# Design review: a nanobody against a Nocardioides colicin D immunity domain

This site asks a binder to accommodate charge and grease side by side. Glutamates project from a helix among aliphatic side chains, next to a loop containing proline and tyrosine. The target is a colicin D immunity protein domain-containing protein from Nocardioides, and the binder is a nanobody.

Target sequence, possibly one domain of the protein: MFHERFDEAAARVLKDDSMDAARSLEGVLLDDYPGDERVEVLLEALALYNPSEGPPYVNAEGLRGAVRAAWSRLGAPASE

Starting nanobody: DVQLVESGGGLVQPGGSLRLSCAASESIVGLHYMAWYRQGPGEQRELVAVIAPDGDINYADSVKGRFTISRDNAKNMVYLLMSNLRPEDTAVYYCNRINYRPWGQGTQVTVSS

The predicted pose of the binder on its target:
């Protein structure tokens, strides 16, 4: 299955972890993946993403980890 | 719906310890971000500690070094070990999955001389 909008938004977050990039990814998830279990944890990480607030909120490293995990679940045509 | 039941609160002297428990009715604890929140008198609910599905843990600065979040995925339990308690830790403590709206009743922790 093609995940072109997800792939693009996720790649942006991995390169540029700005709040704008995070909000764009969240929008794609809510629009294209309503109720999809594969992205639930990423949505939780996005809800906690607040690098200016600091712990216990999710920082950029935590967000990138959640993005990679969701990407693997969506786009893993081979072994993980 | 998942039900979350907090327990283990009580009255304790400053410097004391308590262990809070959170029982989930379904197998969610190891699969989602789980957190402890607290709400003091007249205050907004604040995030205290978070454990990610991968086990990564983060604390609010006000409790770091004194509180320890942990979980037992097989039992669907989340715990908060609170040490060296201070009067400002007085609050109702809530456990929840991130982005989940049904809140439990919470458990009252009162730290007083």
């Amino acid at each position: 299955m093609f995940h072109e909008r997800f792939d693009e938004a996720a790649a942006r977050v991995l390169k540029d972890d700005s709040m704008d990039a995070a909000r764009s990814l969240e929008g794609v998830l809510l629009d294209d993946y309503p109720g999809d279990e594969r992205v639930e944890v990423l949505l939780e990480a996005l809800a906690l993403y607040n690098p200016s607030e600091g712990p216990p909120y999710v920082n950029a490293e935590g967000l990138r980890g959640a993005v990679r995990a969701a990407w693997s679940r969506l786009g893993a045509p081979a072994s993980e | 719906d998942v039900q979350l039941v907090e327990s283990g609160g009580g009255l304790v002297q400053p410097g004391g310890s308590l262990r809070l428990s959170c029982a989930a009715s379904e197998s969610i604890v190891g699969l989602h971000y789980m957190a402890w929140y607290r709400q003091g008198p007249g205050e907004q609910r604040e995030l205290v500690a978070v454990i990610a599905p991968d086990g990564d843990i983060n604390y609010a600065d006000s409790v770091k070094g004194r509180f320890t979040i942990s979980r037992d995925n097989a039992k669907n339990m989340v715990y908060l070990l609170m040490s060296n308690l201070r009067p400002e830790d007085t609050a109702v403590y809530y456990c929840n999955r991130i982005n989940y709206r049904p809140w439990g009743q919470g458990t009252q922790v009162t730290v007083s001389s």

All structures and outcomes here are model predictions, not experimental findings. Numbering runs sequentially along each chain and follows no antibody scheme.

Initially, the binder's CDR1 and CDR3 loops face the helix spanning target E40 to L48, while CDR2 and framework residues cover target P56. Each candidate is compared with the parent sequence, meaning the best design so far.

## 1. P53L and R97T

This candidate is a far poorer predicted binder. In the parent, CDR2 P53 rests against target V41, and CDR3 R97 forms salt bridges with target E40 and E44. Threonine cannot pair with those charges, a plausible cause, but the candidate has no reliable placement and the replacements cannot be separated.

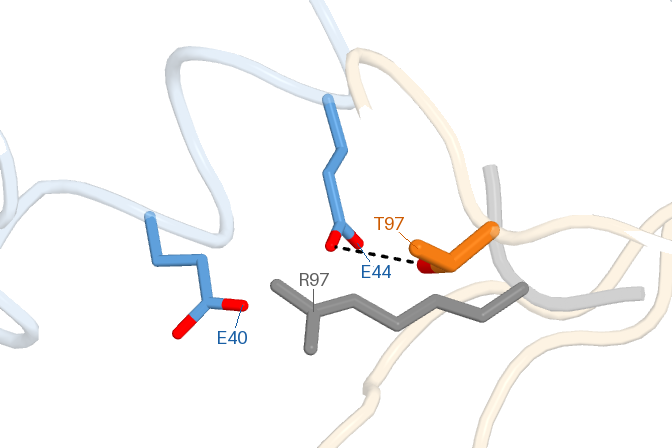
Binder R97T beside target E40 and E44, with the old side chain gray, the new one orange and target residues blue. The close-ups each come from a single predicted structure, whose polar contacts are dashed; the discussion ignores those that don't recur across predictions.

## 2. V50W and R97V

Together, these replacements are predicted to be severely damaging. CDR2 V50 normally lies against target P56, where tryptophan may be too bulky, and valine at binder position 97 removes the positive charge. No dependable complex emerges to test either explanation.

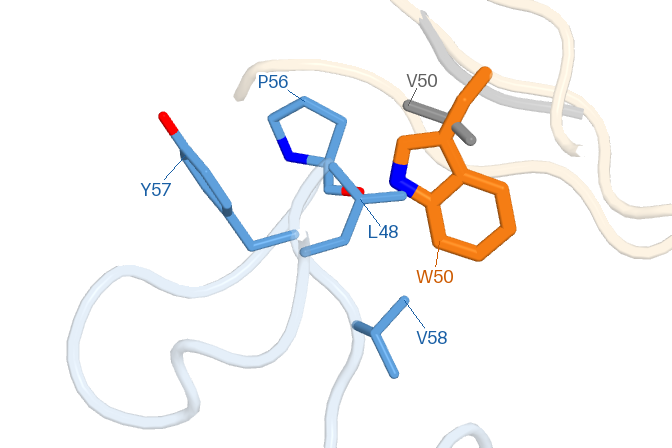
Binder V50W, overlaid on the parent pose, near target L48, P56, Y57 and V58.

## 3. Y33K and P53W

The result is a much poorer predicted binder, with an uncertain orientation. The parent's CDR1 Y33 spreads across target V41, E44, A45 and L48. Lysine offers charge but probably covers this patch badly, while tryptophan may crowd target V41.

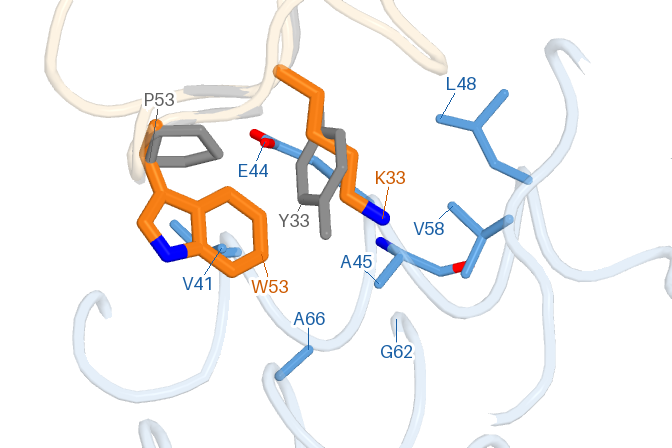
Binder Y33K and P53W, overlaid on the parent pose, near target V41, E44, A45 and L48.

## 4. Y33L and V50Y

Heavy damage is predicted for this pair. Leucine shrinks the side chain covering the target helix, and tyrosine enlarges the one against target P56. The new contacts cannot be trusted, though the outcome suggests that hydrophobic character without matching shape is insufficient.

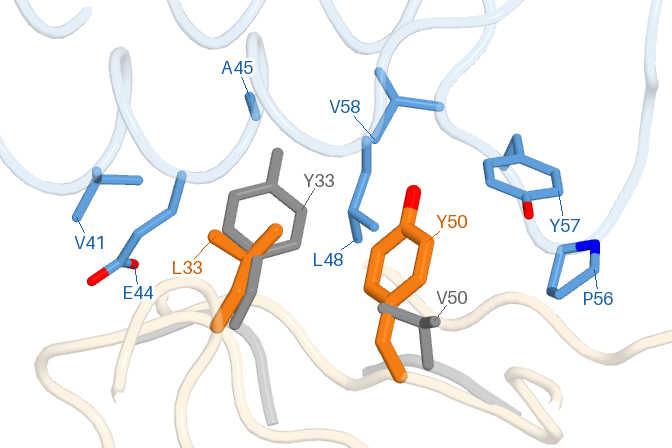
Binder Y33L and V50Y with target V41, E44, L48 and P56.

## 5. Y59M and N99S

These replacements give a better predicted binder, which becomes the parent sequence. CDR2 position 59 only grazes target P55 and P56, as tyrosine or methionine. In CDR3, serine gives up asparagine's hydrogen bond to the backbone of target L43 and just brushes target A47.

Elsewhere, binder V50 gains contact with target L48. A small shift toward better hydrophobic packing may outweigh the lost bond, but neither replacement can be credited alone.

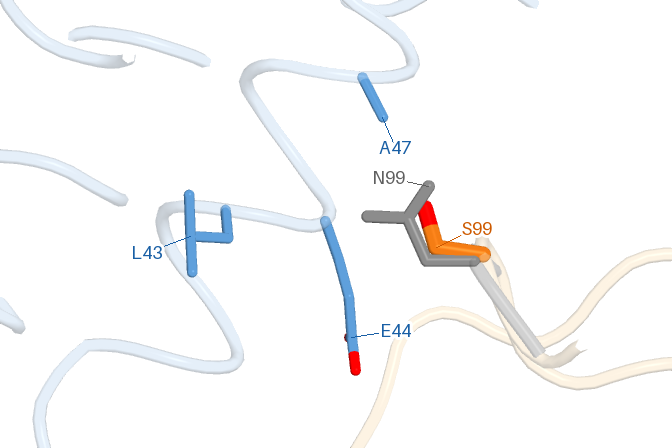
Binder N99S beside target L43, E44 and A47.

## 6. Y33L and P53H

Predicted binding is far poorer, and the nanobody finds no convincing position. Binder Y33, which in this parent also reaches target V58, loses its broad ring. Histidine meanwhile puts a larger, polar group where proline meets target V41. Either could spoil the fit.

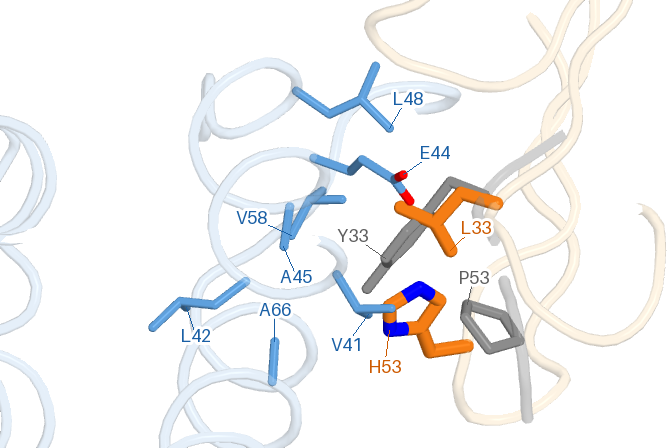
Binder Y33L and P53H, overlaid on the parent pose, near target V41, E44, L48 and V58.

## 7. L31V and S99Y

This combination is predicted to be damaging. CDR1 position 31 stays at the fringe of target V41. Tyrosine makes fuller contact with target A47 than serine does, and binder H32 gains contact with target E40. These added contacts do not explain the decline.

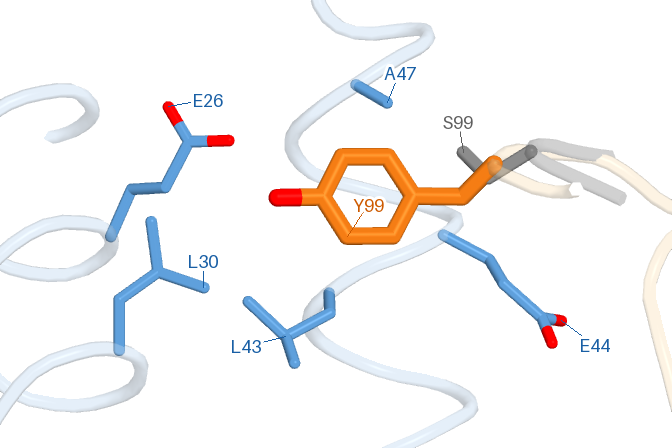
Binder S99Y among target E26, L30, L43, E44 and A47.

## 8. R97M and I98Q

The candidate is a poorer predicted binder. Methionine loses the salt bridges to target E40 and E44. CDR3 I98 touches both target E44 and L48, whereas polar glutamine keeps only E44. Binder H32 gains target E40, but binder P53 loosens from target V41. Lost charge pairing and lost nonpolar contact may both contribute.

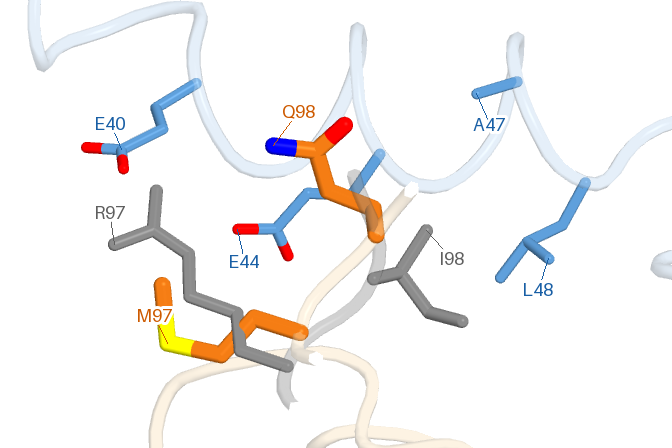
Binder R97M and I98Q facing target E40, E44, A47 and L48.

## 9. R97K and I98P

This pair is predicted to be advantageous and joins Y59M and N99S in the parent sequence. Lysine preserves the salt bridges to target E40 and E44 and also lies against E44. Proline retains isoleucine's contacts with target E44 and L48.

Binder H32 gains target E40 and framework L47 gains target L48, while binder P53 eases away from target V41. Proline may stiffen CDR3, or lysine may fit more closely; their contributions are not isolated.

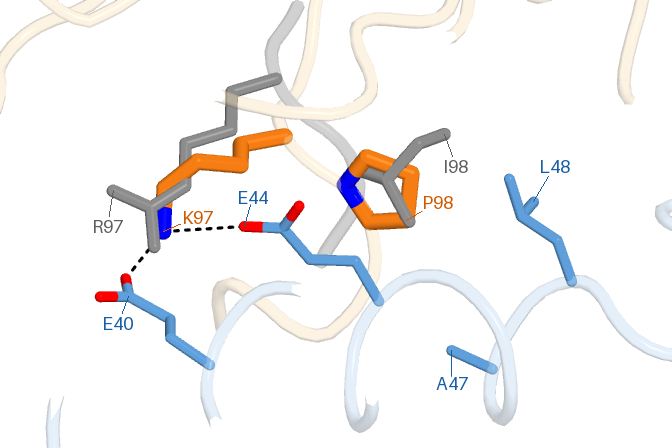
Binder R97K and I98P facing target E40, E44, A47 and L48.

## 10. H32N and V50R

A far poorer predicted binder results. In the parent, CDR1 H32 contacts target E40 and hydrogen-bonds to E44, while binder V50 covers target L48 and P56. The candidate sits differently: asparagine bonds to target R23, and arginine meets target L30 and pairs with D31. A long, charged side chain may be incompatible with the original nonpolar patch.

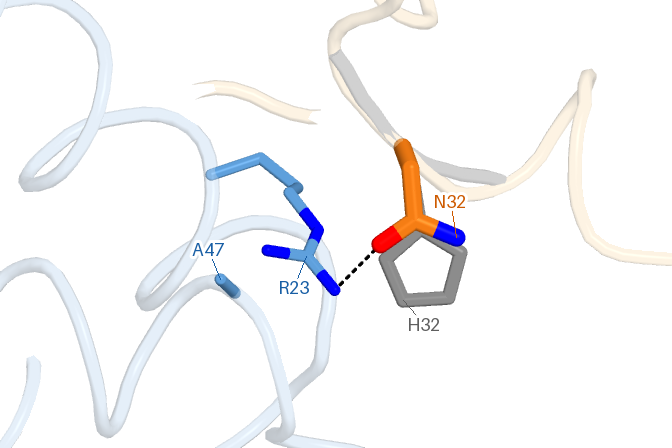
Binder H32N near target R23 and A47, with the parent overlaid on the new pose.

## 11. H32L and K97E

The predicted effect is strongly damaging. Leucine still touches target E40 and E44 but loses histidine's hydrogen bond. Glutamate brings negative charge close to those same carboxylates, probably turning attraction into repulsion. Added contacts from binder P53 to target V41 and binder S99 to target E44 do not compensate.

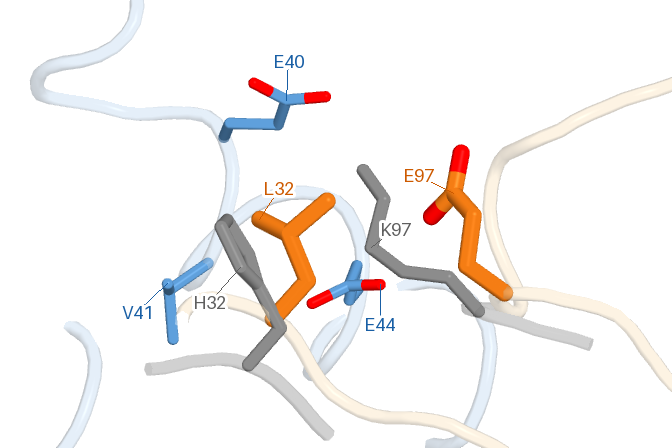
Binder H32L and K97E beside target E40, V41 and E44.

## 12. H32D and P98D

This candidate is a much poorer predicted binder and cannot be placed reliably. Both replaced residues contact target E44 in the parent, so the aspartates would probably be repelled. Aspartate is also an unlikely match for proline's other neighbor, target L48.

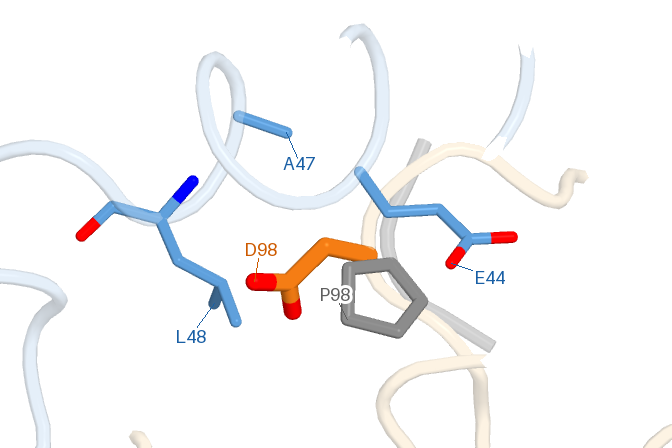
Binder P98D, overlaid on the parent pose, near target E44, A47 and L48.

## 13. Y33V and K97R

These replacements are predicted to be highly damaging. Valine retains contact and the backbone hydrogen bond with target E44 but loses target V41, A45, L48 and V58. Arginine pairs with target E44 alone. Because earlier parents accommodate arginine, the missing aromatic ring seems the likelier main cause.

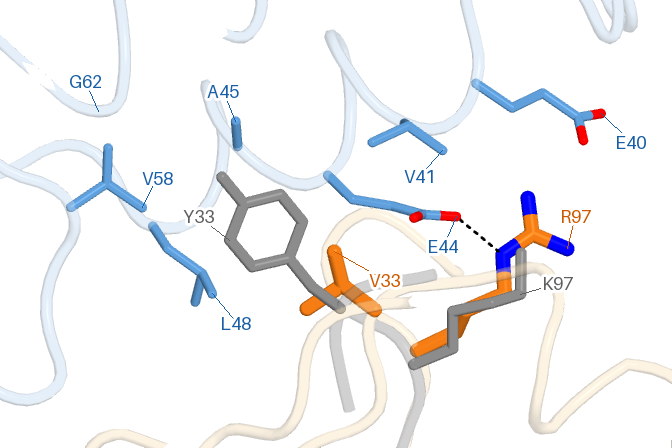
Binder Y33V and K97R with target E40, V41, E44, A45, L48 and V58.

## 14. N58W and S99Y

The pair makes a far poorer predicted binder, without a settled binding mode. CDR2 N58 lies against target P56 in the parent, and binder S99 skims target L43, E44 and A47. Large rings may crowd these positions. Both candidates containing S99Y decline, although each carries another replacement.

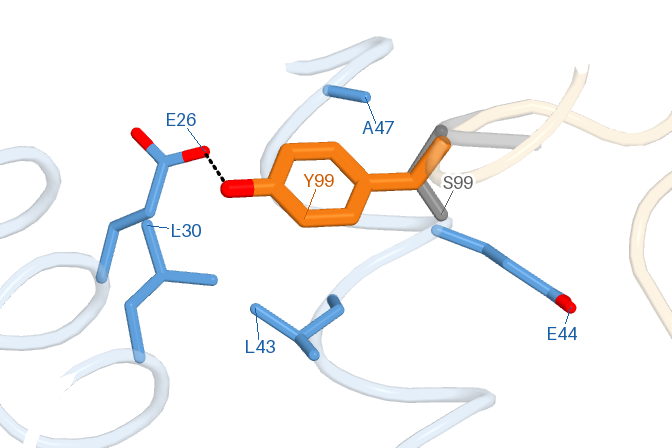
Binder S99Y near target E26, L30, L43, E44 and A47.

## 15. P53L and M59N

Severe damage is predicted here. Both CDR2 residues are peripheral in the parent, with P53 near target V41 and M59 near target P55 and P56. Such light contacts do not explain why the complex becomes uncertain. Proline may help shape the loop, consistent with every candidate that replaces P53 faring badly.

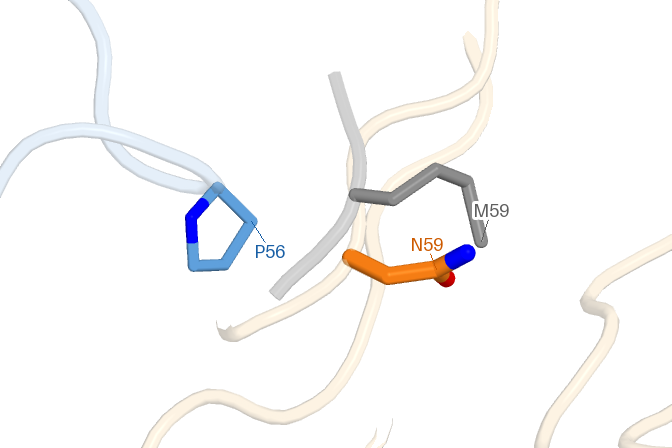
Binder M59N beside target P56.

## 16. P98D and S99Q

This is a poorer predicted binder than the parent. Aspartate loses target L48 and presses a like charge against target E44, while glutamine only brushes target A47. Binder K97 also loses its close packing against target E44. A new hydrogen bond from binder Y100 to target E26 appears insufficient to offset these costs.

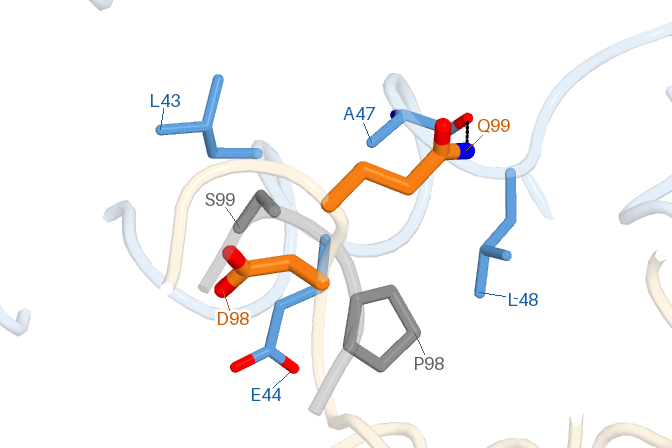
Binder P98D and S99Q beside target L43, E44, A47 and L48.

## What this target wants

Candidate 9 is the best predicted binder overall, carrying Y59M, R97K, I98P and N99S. It improves on the starting design, and its interface is modelled with moderate confidence.

Final sequence: DVQLVESGGGLVQPGGSLRLSCAASESIVGLHYMAWYRQGPGEQRELVAVIAPDGDINMADSVKGRFTISRDNAKNMVYLLMSNLRPEDTAVYYCNKPSYRPWGQGTQVTVSS

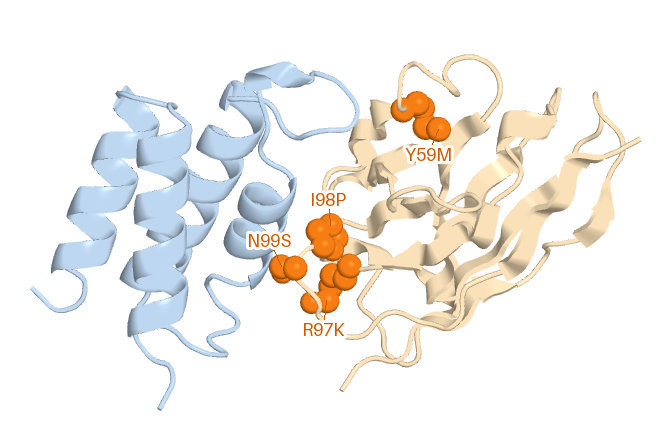
The final complex, with the target pale blue, the binder pale orange and side chains that differ from the start as orange spheres.

At target E40 and E44, the predictions favor a positive side chain at binder position 97 and a hydrogen-bonding histidine at 32. Lysine at 97 with nonpolar proline at 98 is the best pairing tried. Across target V41, A45, L48 and V58, they favor the broad ring of binder Y33. Compact binder V50 and framework L47 span target L48 and P56, with binder N58 and A60 completing the cover of P56.

The predictions also favor keeping binder P53 and a small residue at 99. They disfavor acidic residues at binder positions 32, 97 and 98, loss of the ring at 33, and bulky replacements at 50 or 58. Because every candidate combines replacements, these preferences for individual positions remain inferences.